The target is 50S ribosomal protein L17 from Hydrogenedentes bacterium.

Target sequence: MKHRIKHRKLNRLVRERKALMKGLAIRLIEKGRVRTTVARAKELRKFVEPLVTRAKVDTVANRRLVASRLPHKPSVRKLFEDYGAKRFSDRPGGYLRVIKISGFRTGDAARMAEVRWSDRRPGASSRG
Starting binder, the first incumbent: GPEPKTFYAKVLQEFPSAEAFIDELSDVVALVMDSPAQEVVIRPWVKDGYIFVKIETTGDVELLKKSMAEYFELEFLESEQ

Predicted complex (target, then binder):
Amino acid sequence: MKHRIKHRKLNRLVRERKALMKGLAIRLIEKGRVRTTVARAKELRKFVEPLVTRAKVDTVANRRLVASRLPHKPSVRKLFEDYGAKRFSDRPGGYLRVIKISGFRTGDAARMAEVRWSDRRPGASSRG
Amino acid sequence: GPEPKTFYAKVLQEFPSAEAFIDELSDVVALVMDSPAQEVVIRPWVKDGYIFVKIETTGDVELLKKSMAEYFELEFLESEQ
């Protein structure tokens, strides 16, 4: 009983962590940046960067693979149409930056980070 | 790893808040970061109506300062005010 409960609790924690990463990824893709804890920011980078790499080649198979990891149609569409093949086509990796922001709020909030894309947003500078 | 270097700046132009300044500053910092392995820590505060920032970076301090000066009106400082 105890060992089975431990395995099920571990499995539940894994699912909850994956759901958290999906939510953070959606915000990152929609807004271009997201703030979270430093530990979550590092994990978010590991979650999102392979998806950007997959999105460089727009095929049905790649869309299906990305959608299985990130089941949010608008975000998957944006990865393929805006990021992979266009925005980051010539970058081999390292699409995200983690910037630590401290002292803005007290306590554990001082251990926060911003995750954002490594380049300028297309809407801000693409007019030039 | 490399020792982080620290510098400070006083923001001479108006922003709606320190958070608004940090939003713009983080874009500049991300452009200057030449690898995801670089560590950058930004600490803002407000004193006497001015926004100040402390920046710690393992990257190129002079390049970051130059880039910041291209986007913002700043006074660079060697110590916390």
């Amino acid at each position: 009983m105890k060992h089975r409960i431990k395995h099920r609790k571990l499995n539940r924690l894994v699912r909850e962590r994956k759901a958290l990463m999906k939510g953070l990824a959606i915000r990152l893709i929609e807004k271009g940046r997201v703030r979270t804890t430093v530990a979550r920011a590092k994990e978010l980078r590991k979650f999102v960067e392979p998806l950007v790499t997959r999105a460089k080649v727009d095929t049905v198979a790649n869309r299906r693979l990305v959608a299985s990891r990130l089941p949010h149609k608008p975000s998957v569409r944006k990865l393929f149409e805006d990021y992979g093949a266009k925005r980051f086509s010539d970058r081999p990796g390292g699409y995200l930056r983690v910037i630590k922001i401290s002292g803005f709020r007290t306590g554990d909030a001082a251990r926060m980070a911003e995750v954002r894309w490594s380049d300028r947003r297309p809407g801000a500078s693409s007019r030039g | 790893g490399p020792e982080p270097k620290t510098f400070y700046a006083k923001v001479l132009q108006e922003f709606p808040s320190a958070e608004a300044f940090i939003d713009e500053l983080s874009d500049v910092v991300a452009l200057v970061m030449d690898s995801p392995a670089q560590e950058v820590v930004i600490r803002p505060w407000v004193k006497d109506g001015y926004i100040f920032v402390k920046i710690e970076t393992t990257g190129d301090v002079e390049l970051l300062k130059k880039s910041m000066a291209e986007y913002f009106e700043l006074e660079f400082l060697e110590s916390e005010q």

Every structure here, and every change in binding, is computed: a prediction model judges the interface of each variant, and nothing has been measured.

## Trial 1: positions 19, 31 and 44

Q: Three mutations enter the starting design together: glutamate 19 to tyrosine and leucine 31 to histidine, both in the binder's first helix, and proline 44 to glutamate in its second strand. Does the interface tolerate them?

A: No, predicted binding is far weaker, and the starting design stays the incumbent. In it, the binder's Glu19 forms a salt bridge with the target's Arg35, Leu31 packs against target Asp119 and Arg120, and Pro44 rests on target Phe104. The variant has no reliably placed interface, so its new contacts can't be read. Tyrosine carries no charge to offer Arg35, which may be part of the problem.

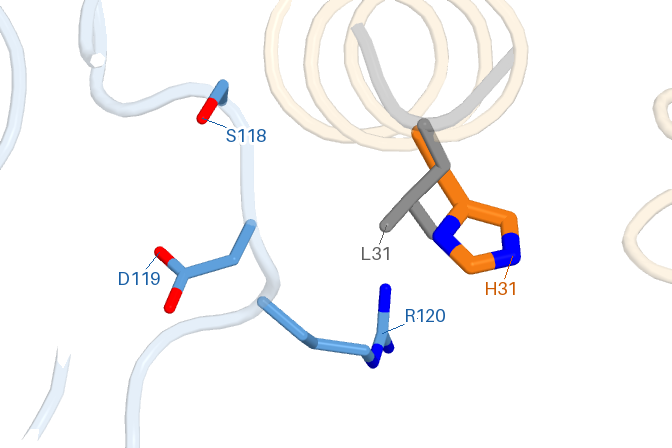
Close-up of leucine 31 to histidine near target Ser118, Asp119 and Arg120, laid onto the earlier design's pose, with the old side chain gray, the new one orange and the target's residues blue. Here and below, any dashes link polar atoms that lie close in one sampled model; the description keeps to bonds found in a majority of the models.

## Trial 2: positions 43 and 71

Q: Now arginine 43 in the second strand becomes methionine, and tyrosine 71 in the second helix becomes lysine. What happens when one positive charge leaves and another arrives elsewhere?

A: The pair is predicted to strengthen binding, and both mutations are carried forward. Met43 keeps the packing on target Ser102 that Arg43 had. Tyr71 only grazed target Arg120, and Lys71 makes no lasting contact. Two helix contacts, Ala30 with target Arg97 and Leu31 with target Asp119, are lost, so the contact list alone doesn't explain the gain. Perhaps an uncharged side chain at 43 suits a surface rich in arginine and lysine, but the two mutations weren't separated.

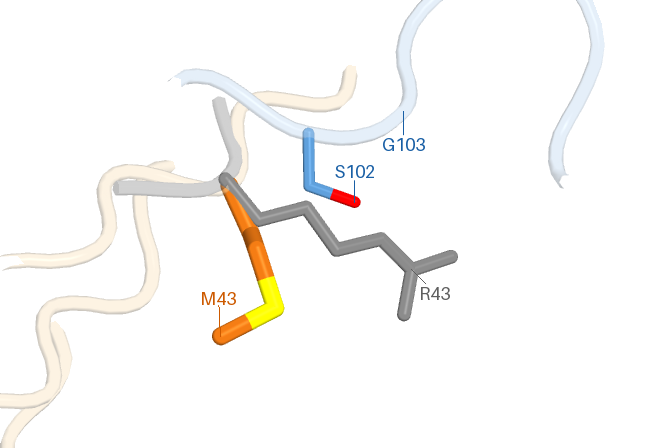
Close-up of arginine 43 to methionine beside target Ser102 and Gly103.

## Trial 3: positions 29, 31 and 57

Q: Valine 29 to leucine and leucine 31 to valine trade sizes within the first helix, while threonine 57 to tryptophan changes the third strand. Can such conservative swaps matter?

A: Yes, this variant is favored by the calculation and becomes the incumbent with all three mutations. Leu29 packs on target Ile99 as Val29 did, Val31 touches Asp119 and Arg120 as lightly as Leu31, and position 57 has no steady target contact before or after. Elsewhere, Val40 gains packing on target Ile99 and Ile42 on target Ile101, while Met33 loses its packing on Ile99. Leucine's extra bulk may help at the greasy Ile99, though no single mutation can claim the credit.

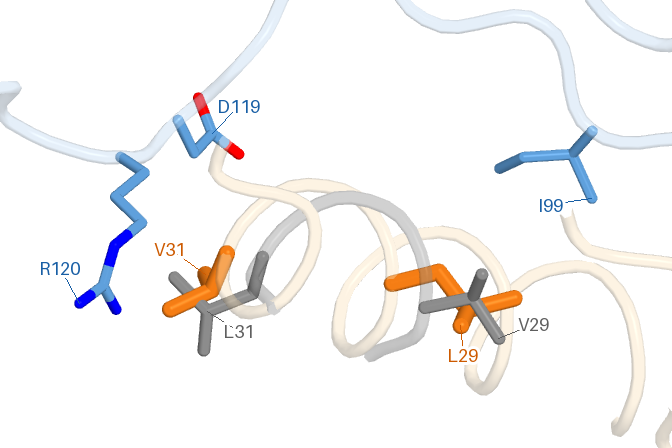
Close-up of valine 29 to leucine and leucine 31 to valine near target Ile99, Asp119 and Arg120.

## Trial 4: positions 29 and 44

Q: If leucine works at 29, would something larger and aromatic? This variant makes leucine 29 to phenylalanine and, in the second strand, proline 44 to alanine.

A: The calculation disfavors it strongly, and the incumbent is kept. Yet the contacts look respectable: Phe29 still packs on target Ile99, Ala44 packs on target Phe104 where Pro44 only brushed it, and Ser26 gains a hydrogen bond to target Arg33. The one listed loss is Ile42's packing on target Ile101. That seems too little to explain so large a drop.

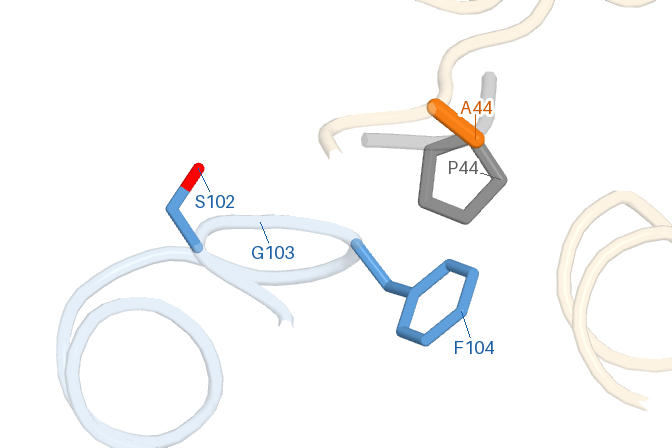
Close-up of proline 44 to alanine near target Ser102, Gly103 and Phe104.

## Trial 5: positions 19, 30 and 44

Q: Glutamate 19 to aspartate keeps the charge but shortens the side chain. It comes with alanine 30 to histidine, also in the first helix, and proline 44 to leucine. Is keeping the charge enough?

A: Not in this company: predicted binding is far weaker, and nothing is carried forward. The incumbent's Glu19 bridges to target Arg35, and its Ala30 packs on target Arg116 and Asp119 while sharing a backbone-to-backbone hydrogen bond with Asp119. The variant's interface isn't confidently modelled, so the fate of these contacts is unknown. Histidine is much bulkier than alanine, and may not fit where Ala30 sits close to the target.

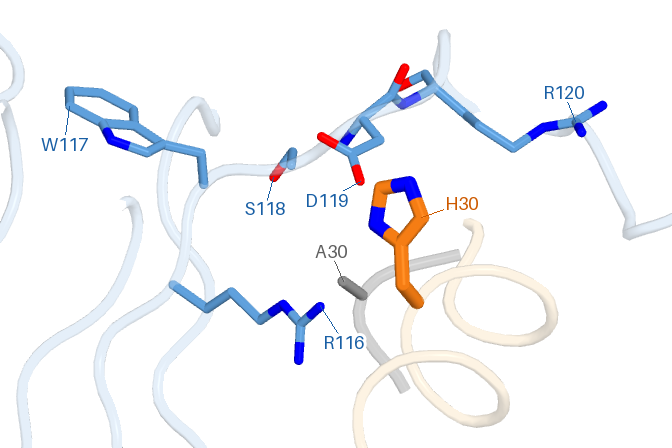
Close-up of alanine 30 to histidine near target Arg116, Trp117, Ser118, Asp119 and Arg120.

## Trial 6: positions 22 and 26

Q: Two larger side chains enter the first helix: isoleucine 22 to tryptophan and serine 26 to lysine. Does extra reach bring extra binding?

A: It is predicted to weaken binding greatly, so the incumbent stands. Ile22 had light contact with target Arg35 and Ile101, and Trp22 holds no steady contact at all. Ser26 gives up hydrogen bonds to target Glu114 and Arg116; Lys26 gains a salt bridge with Glu114 but sits near the like-charged Arg35. Asp23's backbone hydrogen bond to target Arg33 and Asp27's salt bridge with the same residue also vanish. A positive charge among target arginines is a plausible cause.

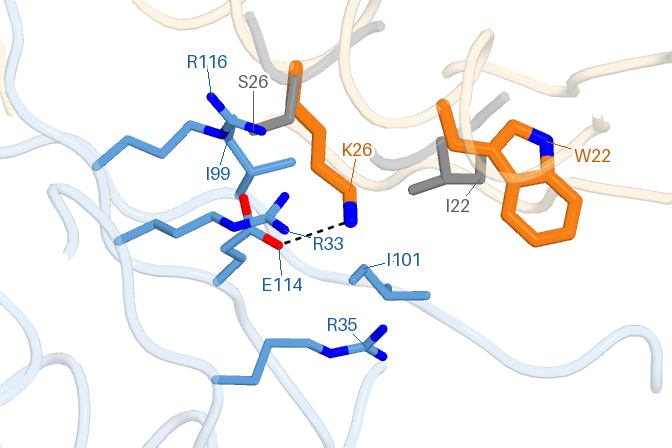
Close-up of isoleucine 22 to tryptophan and serine 26 to lysine near target Arg33, Arg35, Ile99, Ile101, Glu114 and Arg116.

## Trial 7: positions 19, 30 and 33

Q: Glutamate 19 to threonine removes an acid and alanine 30 to glutamate adds one, both in the first helix; methionine 33 to isoleucine alters the loop that follows. Can the acid simply move?

A: Apparently not, for predicted binding falls a long way and the incumbent remains. There, Glu19 pairs with target Arg35, Ala30 lies against target Arg116 and Asp119, and Met33 packs on target Arg97 and hydrogen-bonds to it through its backbone. No trustworthy pose emerges for the variant. Threonine can't replace the charge facing Arg35, and an acid at 30 would enter the neighborhood of Asp119, so charge may be a factor.

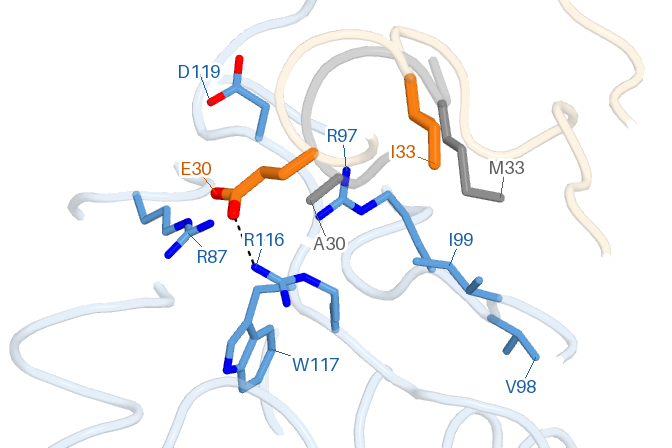
Close-up of alanine 30 to glutamate and methionine 33 to isoleucine near target residues including Arg97, Ile99, Arg116 and Asp119.

## Trial 8: positions 26, 31 and 42

Q: Serine 26 to valine and valine 31 to glutamate change the first helix, and isoleucine 42 to valine trims the second strand. How does the interface take a polar-to-greasy swap, a greasy-to-charged one and a small trim?

A: Predicted binding is weaker, and the mutations are dropped. Val26 packs on target Ile99 and Glu114 but loses serine's hydrogen bonds to Glu114 and Arg116. Glu31 lies near target Asp119, a like charge. Val42 keeps its backbone pairing with target Lys100 and Ser102 and its packing on Ile101, but not on Ile99. Lost polar contacts and acid near acid both fit the result.

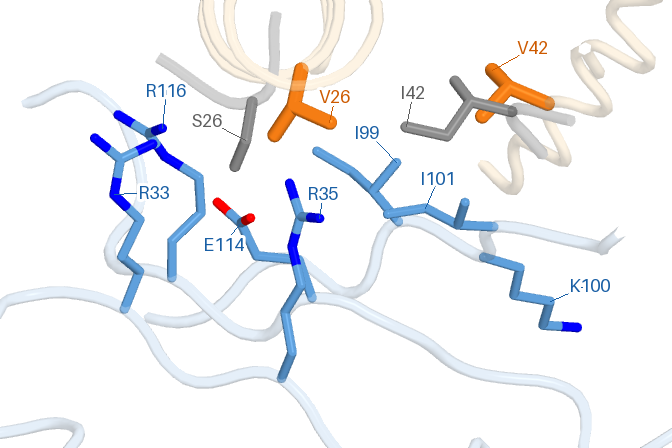
Close-up of serine 26 to valine and isoleucine 42 to valine near target residues including Ile99, Lys100, Ile101, Glu114 and Arg116.

## Trial 9: positions 34 and 39

Q: Both mutations now fall in the loop between the first helix and the second strand: aspartate 34 to glutamate and glutamate 39 to tyrosine. Is this stretch as demanding?

A: Predicted binding is essentially unchanged, and the incumbent is retained. Glu34 still packs on target Arg120, as Asp34 does, and adds a backbone hydrogen bond to target Arg97. Tyr39 packs on target Lys100, which Glu39 merely skimmed. These added contacts bring no computed gain, a reminder that counting contacts isn't the same as predicting affinity.

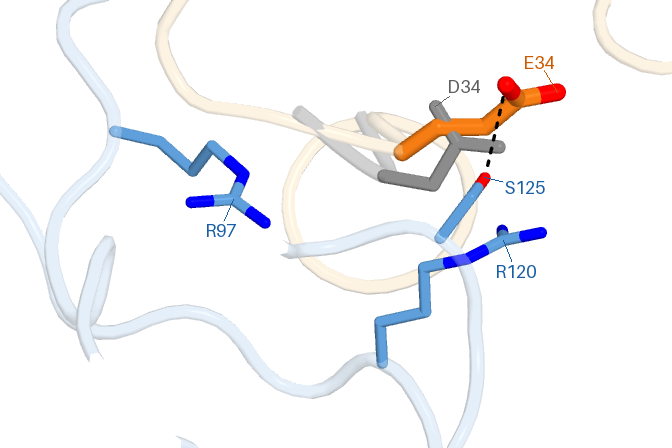
Close-up of aspartate 34 to glutamate near target Arg97, Arg120 and Ser125.

## Trial 10: positions 26, 43 and 44

Q: Serine 26 to valine returns, now with methionine 43 to lysine and proline 44 to tyrosine in the second strand. Could a large aromatic at 44 make up for losses elsewhere?

A: The calculation disfavors this variant by a wide margin, so no mutation is kept. Tyr44 does gain packing on target Ile101, Ser102 and Gly103, plus backbone pairing with Ser102 and Phe104. But Val26 again lacks serine's hydrogen bonds, Lys43 has only slight contact with Ser102, and the backbone hydrogen bonds from Asp23 to target Arg33 and from Met33 to target Arg97 disappear. Restoring a positive charge at 43 may hurt beside this basic surface.

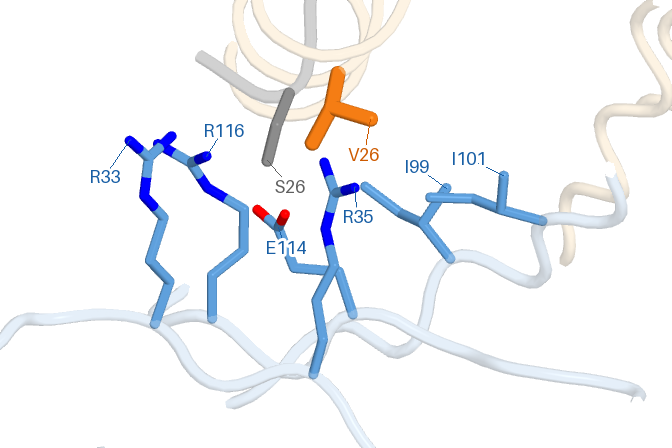
Close-up of serine 26 to valine near target Arg33, Arg35, Ile99, Ile101, Glu114 and Arg116.

## Trial 11: positions 26, 43 and 73

Q: What if position 43 receives histidine instead? Methionine 43 to histidine joins serine 26 to valine and glutamate 73 to aspartate, the last in a loop.

A: This too is predicted to weaken binding severely, leaving the incumbent in place. His43 packs on target Ser102 as Met43 did and even adds a hydrogen bond to it. Val26 packs on target Ile99 but forfeits the hydrogen bonds to Glu114 and Arg116, and Ile42 loses its packing on Ile99. Position 73 has no steady target contact either way. The loss of polar partners at 26 may contribute.

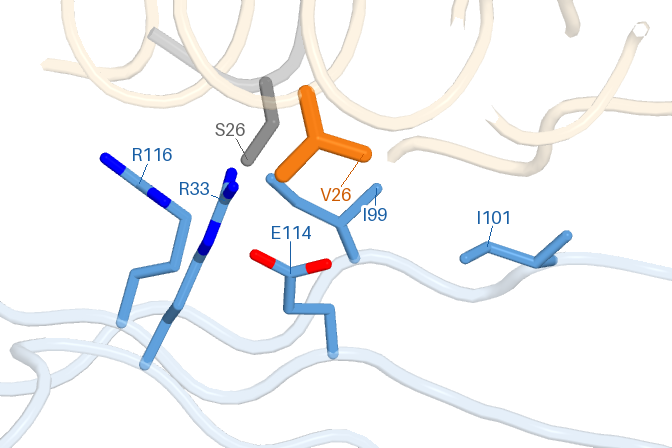
Close-up of serine 26 to valine near target Arg33, Ile99, Ile101, Glu114 and Arg116.

## Trial 12: positions 29, 31 and 33

Q: Leucine 29 and valine 31 in the first helix both become tyrosine, and methionine 33 in the following loop becomes isoleucine. Do aromatics serve this side of the interface?

A: Predicted binding is far weaker, and the incumbent carries on unchanged. Its Leu29 packs on target Ile99, its Val31 lightly meets target Asp119 and Arg120, and its Met33 holds target Arg97. The model can't settle on an interface for the variant. Tyrosine is larger and more polar than leucine, perhaps a poor match for Ile99.

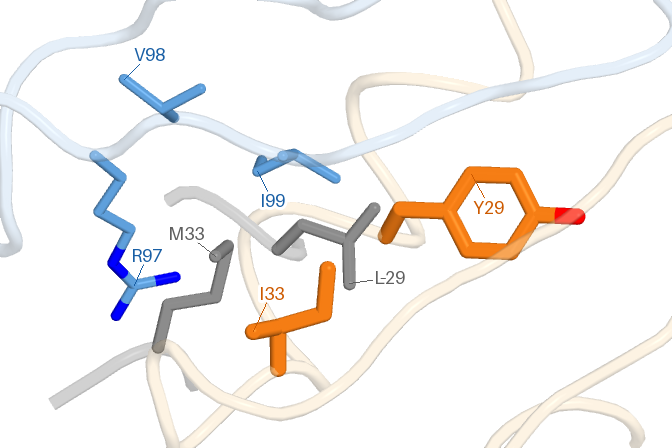
Close-up of leucine 29 to tyrosine and methionine 33 to isoleucine near target Arg97, Val98 and Ile99.

## Trial 13: positions 19, 33 and 41

Q: Glutamate 19 to aspartate gets another hearing, with methionine 33 to phenylalanine in the loop and valine 41 to tyrosine in the second strand. Does the shorter acid still reach its partner?

A: It does, but predicted binding is weaker and the incumbent holds. Asp19 keeps the salt bridge with target Arg35. Tyr41 retains packing on target Lys100 and adds packing and a hydrogen bond to Ser102. Phe33 still packs on target Arg97 but loses the backbone hydrogen bond, and Ile42 no longer packs on target Ile101. Those two losses may outweigh the gains.

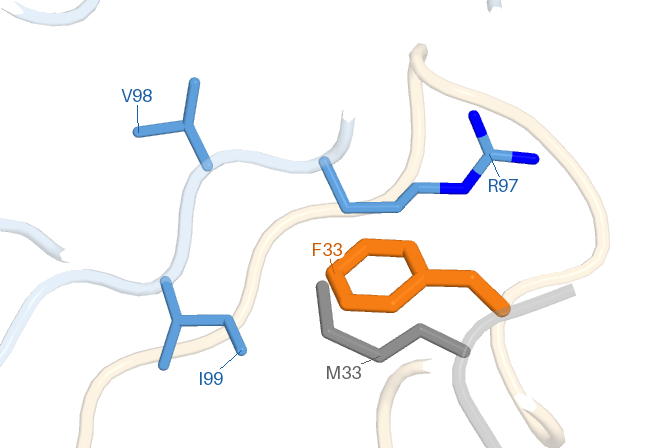
Close-up of methionine 33 to phenylalanine near target Arg97, Val98 and Ile99.

## Trial 14: positions 27 and 36

Q: Aspartate 27 to glutamate, in the first helix, preserves charge and adds length; proline 36 to threonine changes the loop. Is an acid at 27 all that matters?

A: Seemingly not: the variant is disfavored by the calculation and set aside. Asp27 bridges to target Arg33 and Arg116, whereas Glu27 only skims Arg116. Ser26's hydrogen bonds to target Glu114 and Arg116 go as well, as does Asp23's backbone hydrogen bond to Arg33. Thr36 keeps proline's packing on target Gly94. With the charge unchanged, the extra length at 27 is a likely suspect.

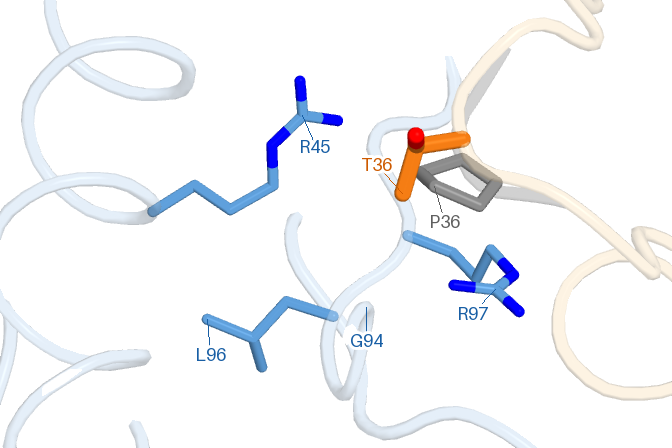
Close-up of proline 36 to threonine near target Arg45, Gly94, Leu96 and Arg97.

## Trial 15: positions 44 and 45

Q: At the end of the second strand, proline 44 becomes glutamine and tryptophan 45 becomes isoleucine. Does losing a large aromatic cost anything?

A: Hardly, since predicted binding stays about level, though the incumbent is still kept. Ile45 packs on target Phe104 as Trp45 did, and Gln44 gains a backbone-to-backbone hydrogen bond with target Ser102. Ile42's packing on target Ile101 is lost. Gain and loss may roughly cancel.

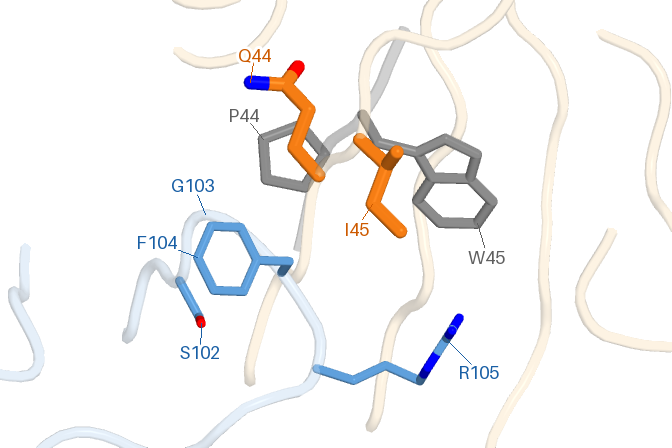
Close-up of proline 44 to glutamine and tryptophan 45 to isoleucine near target Ser102, Gly103, Phe104 and Arg105.

## Trial 16: positions 23 and 35

Q: Aspartate 23 to lysine reverses a charge in the first helix, and serine 35 to aspartate adds an acid in the loop. Must a reversed charge be costly?

A: Not here, as the calculation finds next to no change and the incumbent stays. Lys23 gives up the salt bridge with target Arg35, but Asp23 also sat near the like-charged target Glu114, and that strain is gone too. The backbone hydrogen bond to target Arg33 survives. Asp35 touches target Arg97 as faintly as Ser35, and Val31 gains packing on Asp119. The relieved repulsion may offset the lost attraction.

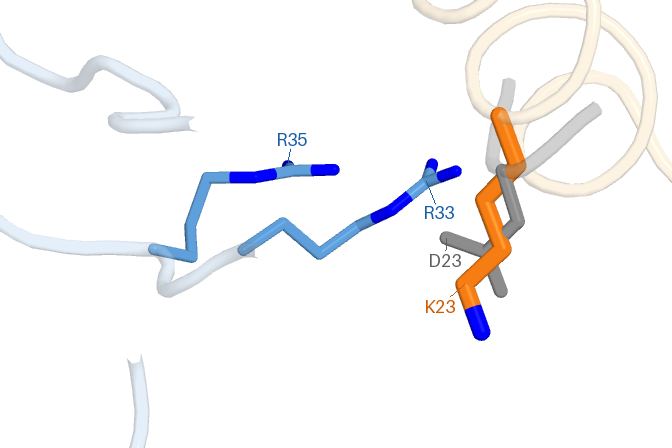
Close-up of aspartate 23 to lysine near target Arg33 and Arg35.

## Trial 17: positions 29, 35 and 44

Q: Leucine 29 to valine restores the starting residue in the first helix. Alongside it come serine 35 to aspartate in the loop and proline 44 to tyrosine in the second strand. Is the way back harmless?

A: Predicted binding drops sharply, and the incumbent is untouched. Leu29's packing on target Ile99 and Pro44's light contact with target Ser102 and Phe104 can't be traced in the variant, whose interface is not placed with confidence. Asp35 was tolerated in the previous variant, so suspicion leans toward 29 and 44, without separating them. Valine's smaller greasy surface is one possible factor.

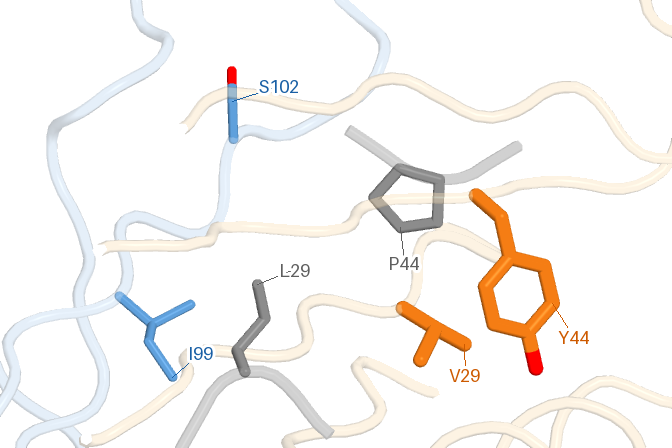
Close-up of leucine 29 to valine and proline 44 to tyrosine near target Ile99 and Ser102, laid onto the earlier design's pose.

## Trial 18: positions 19, 27 and 40

Q: Glutamate 19 to histidine and aspartate 27 to tryptophan remove two acids from the first helix, while valine 40 to tryptophan enlarges the second strand. Can the interface spare both charges?

A: This variant is predicted to bind far more weakly, and the incumbent remains. In it, Glu19 pairs with target Arg35, Asp27 with Arg33 and Arg116, and Val40 packs on Ile99 while its backbone pairs with Lys100. No dependable interface is modelled for the variant. Removing two negative charges that face arginines offers a reasonable, though untested, explanation.

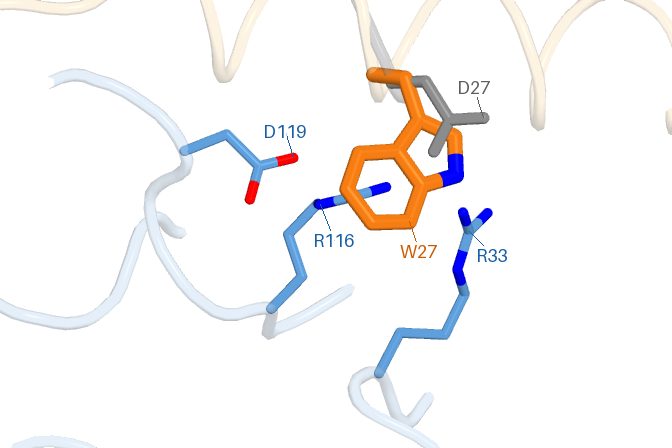
Close-up of aspartate 27 to tryptophan near target Arg33, Arg116 and Asp119, laid onto the earlier design's pose.

## The final design

The overall best is the variant from Trial 3. It differs from the start by valine 29 to leucine, leucine 31 to valine, arginine 43 to methionine, threonine 57 to tryptophan and tyrosine 71 to lysine, and its predicted binding is far stronger than the starting design's.

Final sequence: GPEPKTFYAKVLQEFPSAEAFIDELSDVLAVVMDSPAQEVVIMPWVKDGYIFVKIEWTGDVELLKKSMAEKFELEFLESEQ

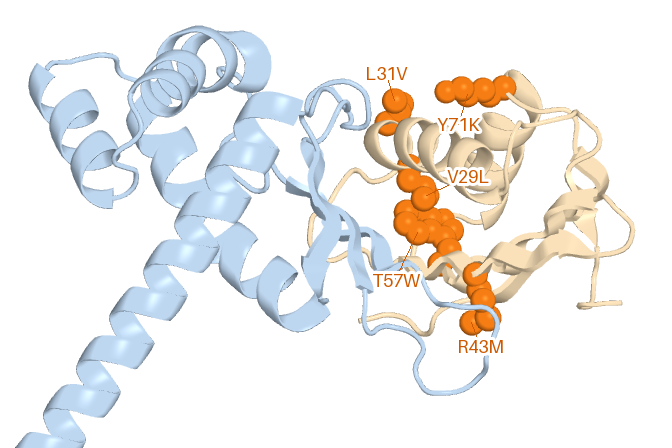
The whole final complex, with the target pale blue, the binder pale orange and the side chains that differ from the start shown as orange spheres.

## What this target wants from a binder

The predictions favor acids in the first helix facing the target's arginines: glutamate at 19 for Arg35 and aspartate at 27 for Arg33 and Arg116. No replacement tried at either position improves the prediction, even when the charge is kept. Position 23 is more forgiving, since lysine there leaves the prediction about level. At 26, small, polar serine serves Glu114 and Arg116; valine and lysine appear only in weaker variants.

Against target Ile99, leucine at 29 is the best choice seen, with valine, phenylalanine and tyrosine all in weaker company. Alanine at 30 sits close to Arg116 and Asp119, so bulk or charge there looks risky, as does an acid at 31. Methionine at 33 holds Arg97, and neither isoleucine nor phenylalanine betters it.

In the second strand, Val40 and Ile42 join backbone pairing with greasy packing and are best left greasy and moderate in size. Methionine at 43 is favored over lysine or histidine. At 44, glutamine is tolerated, whereas glutamate, alanine, leucine and tyrosine all come with large predicted losses. At 45, either tryptophan or isoleucine can cover Phe104.

Most of these mutations were tried in groups, so the lessons are leanings rather than proofs. The benefit of the changes at 57 and 71, which make no steady target contact, remains unexplained.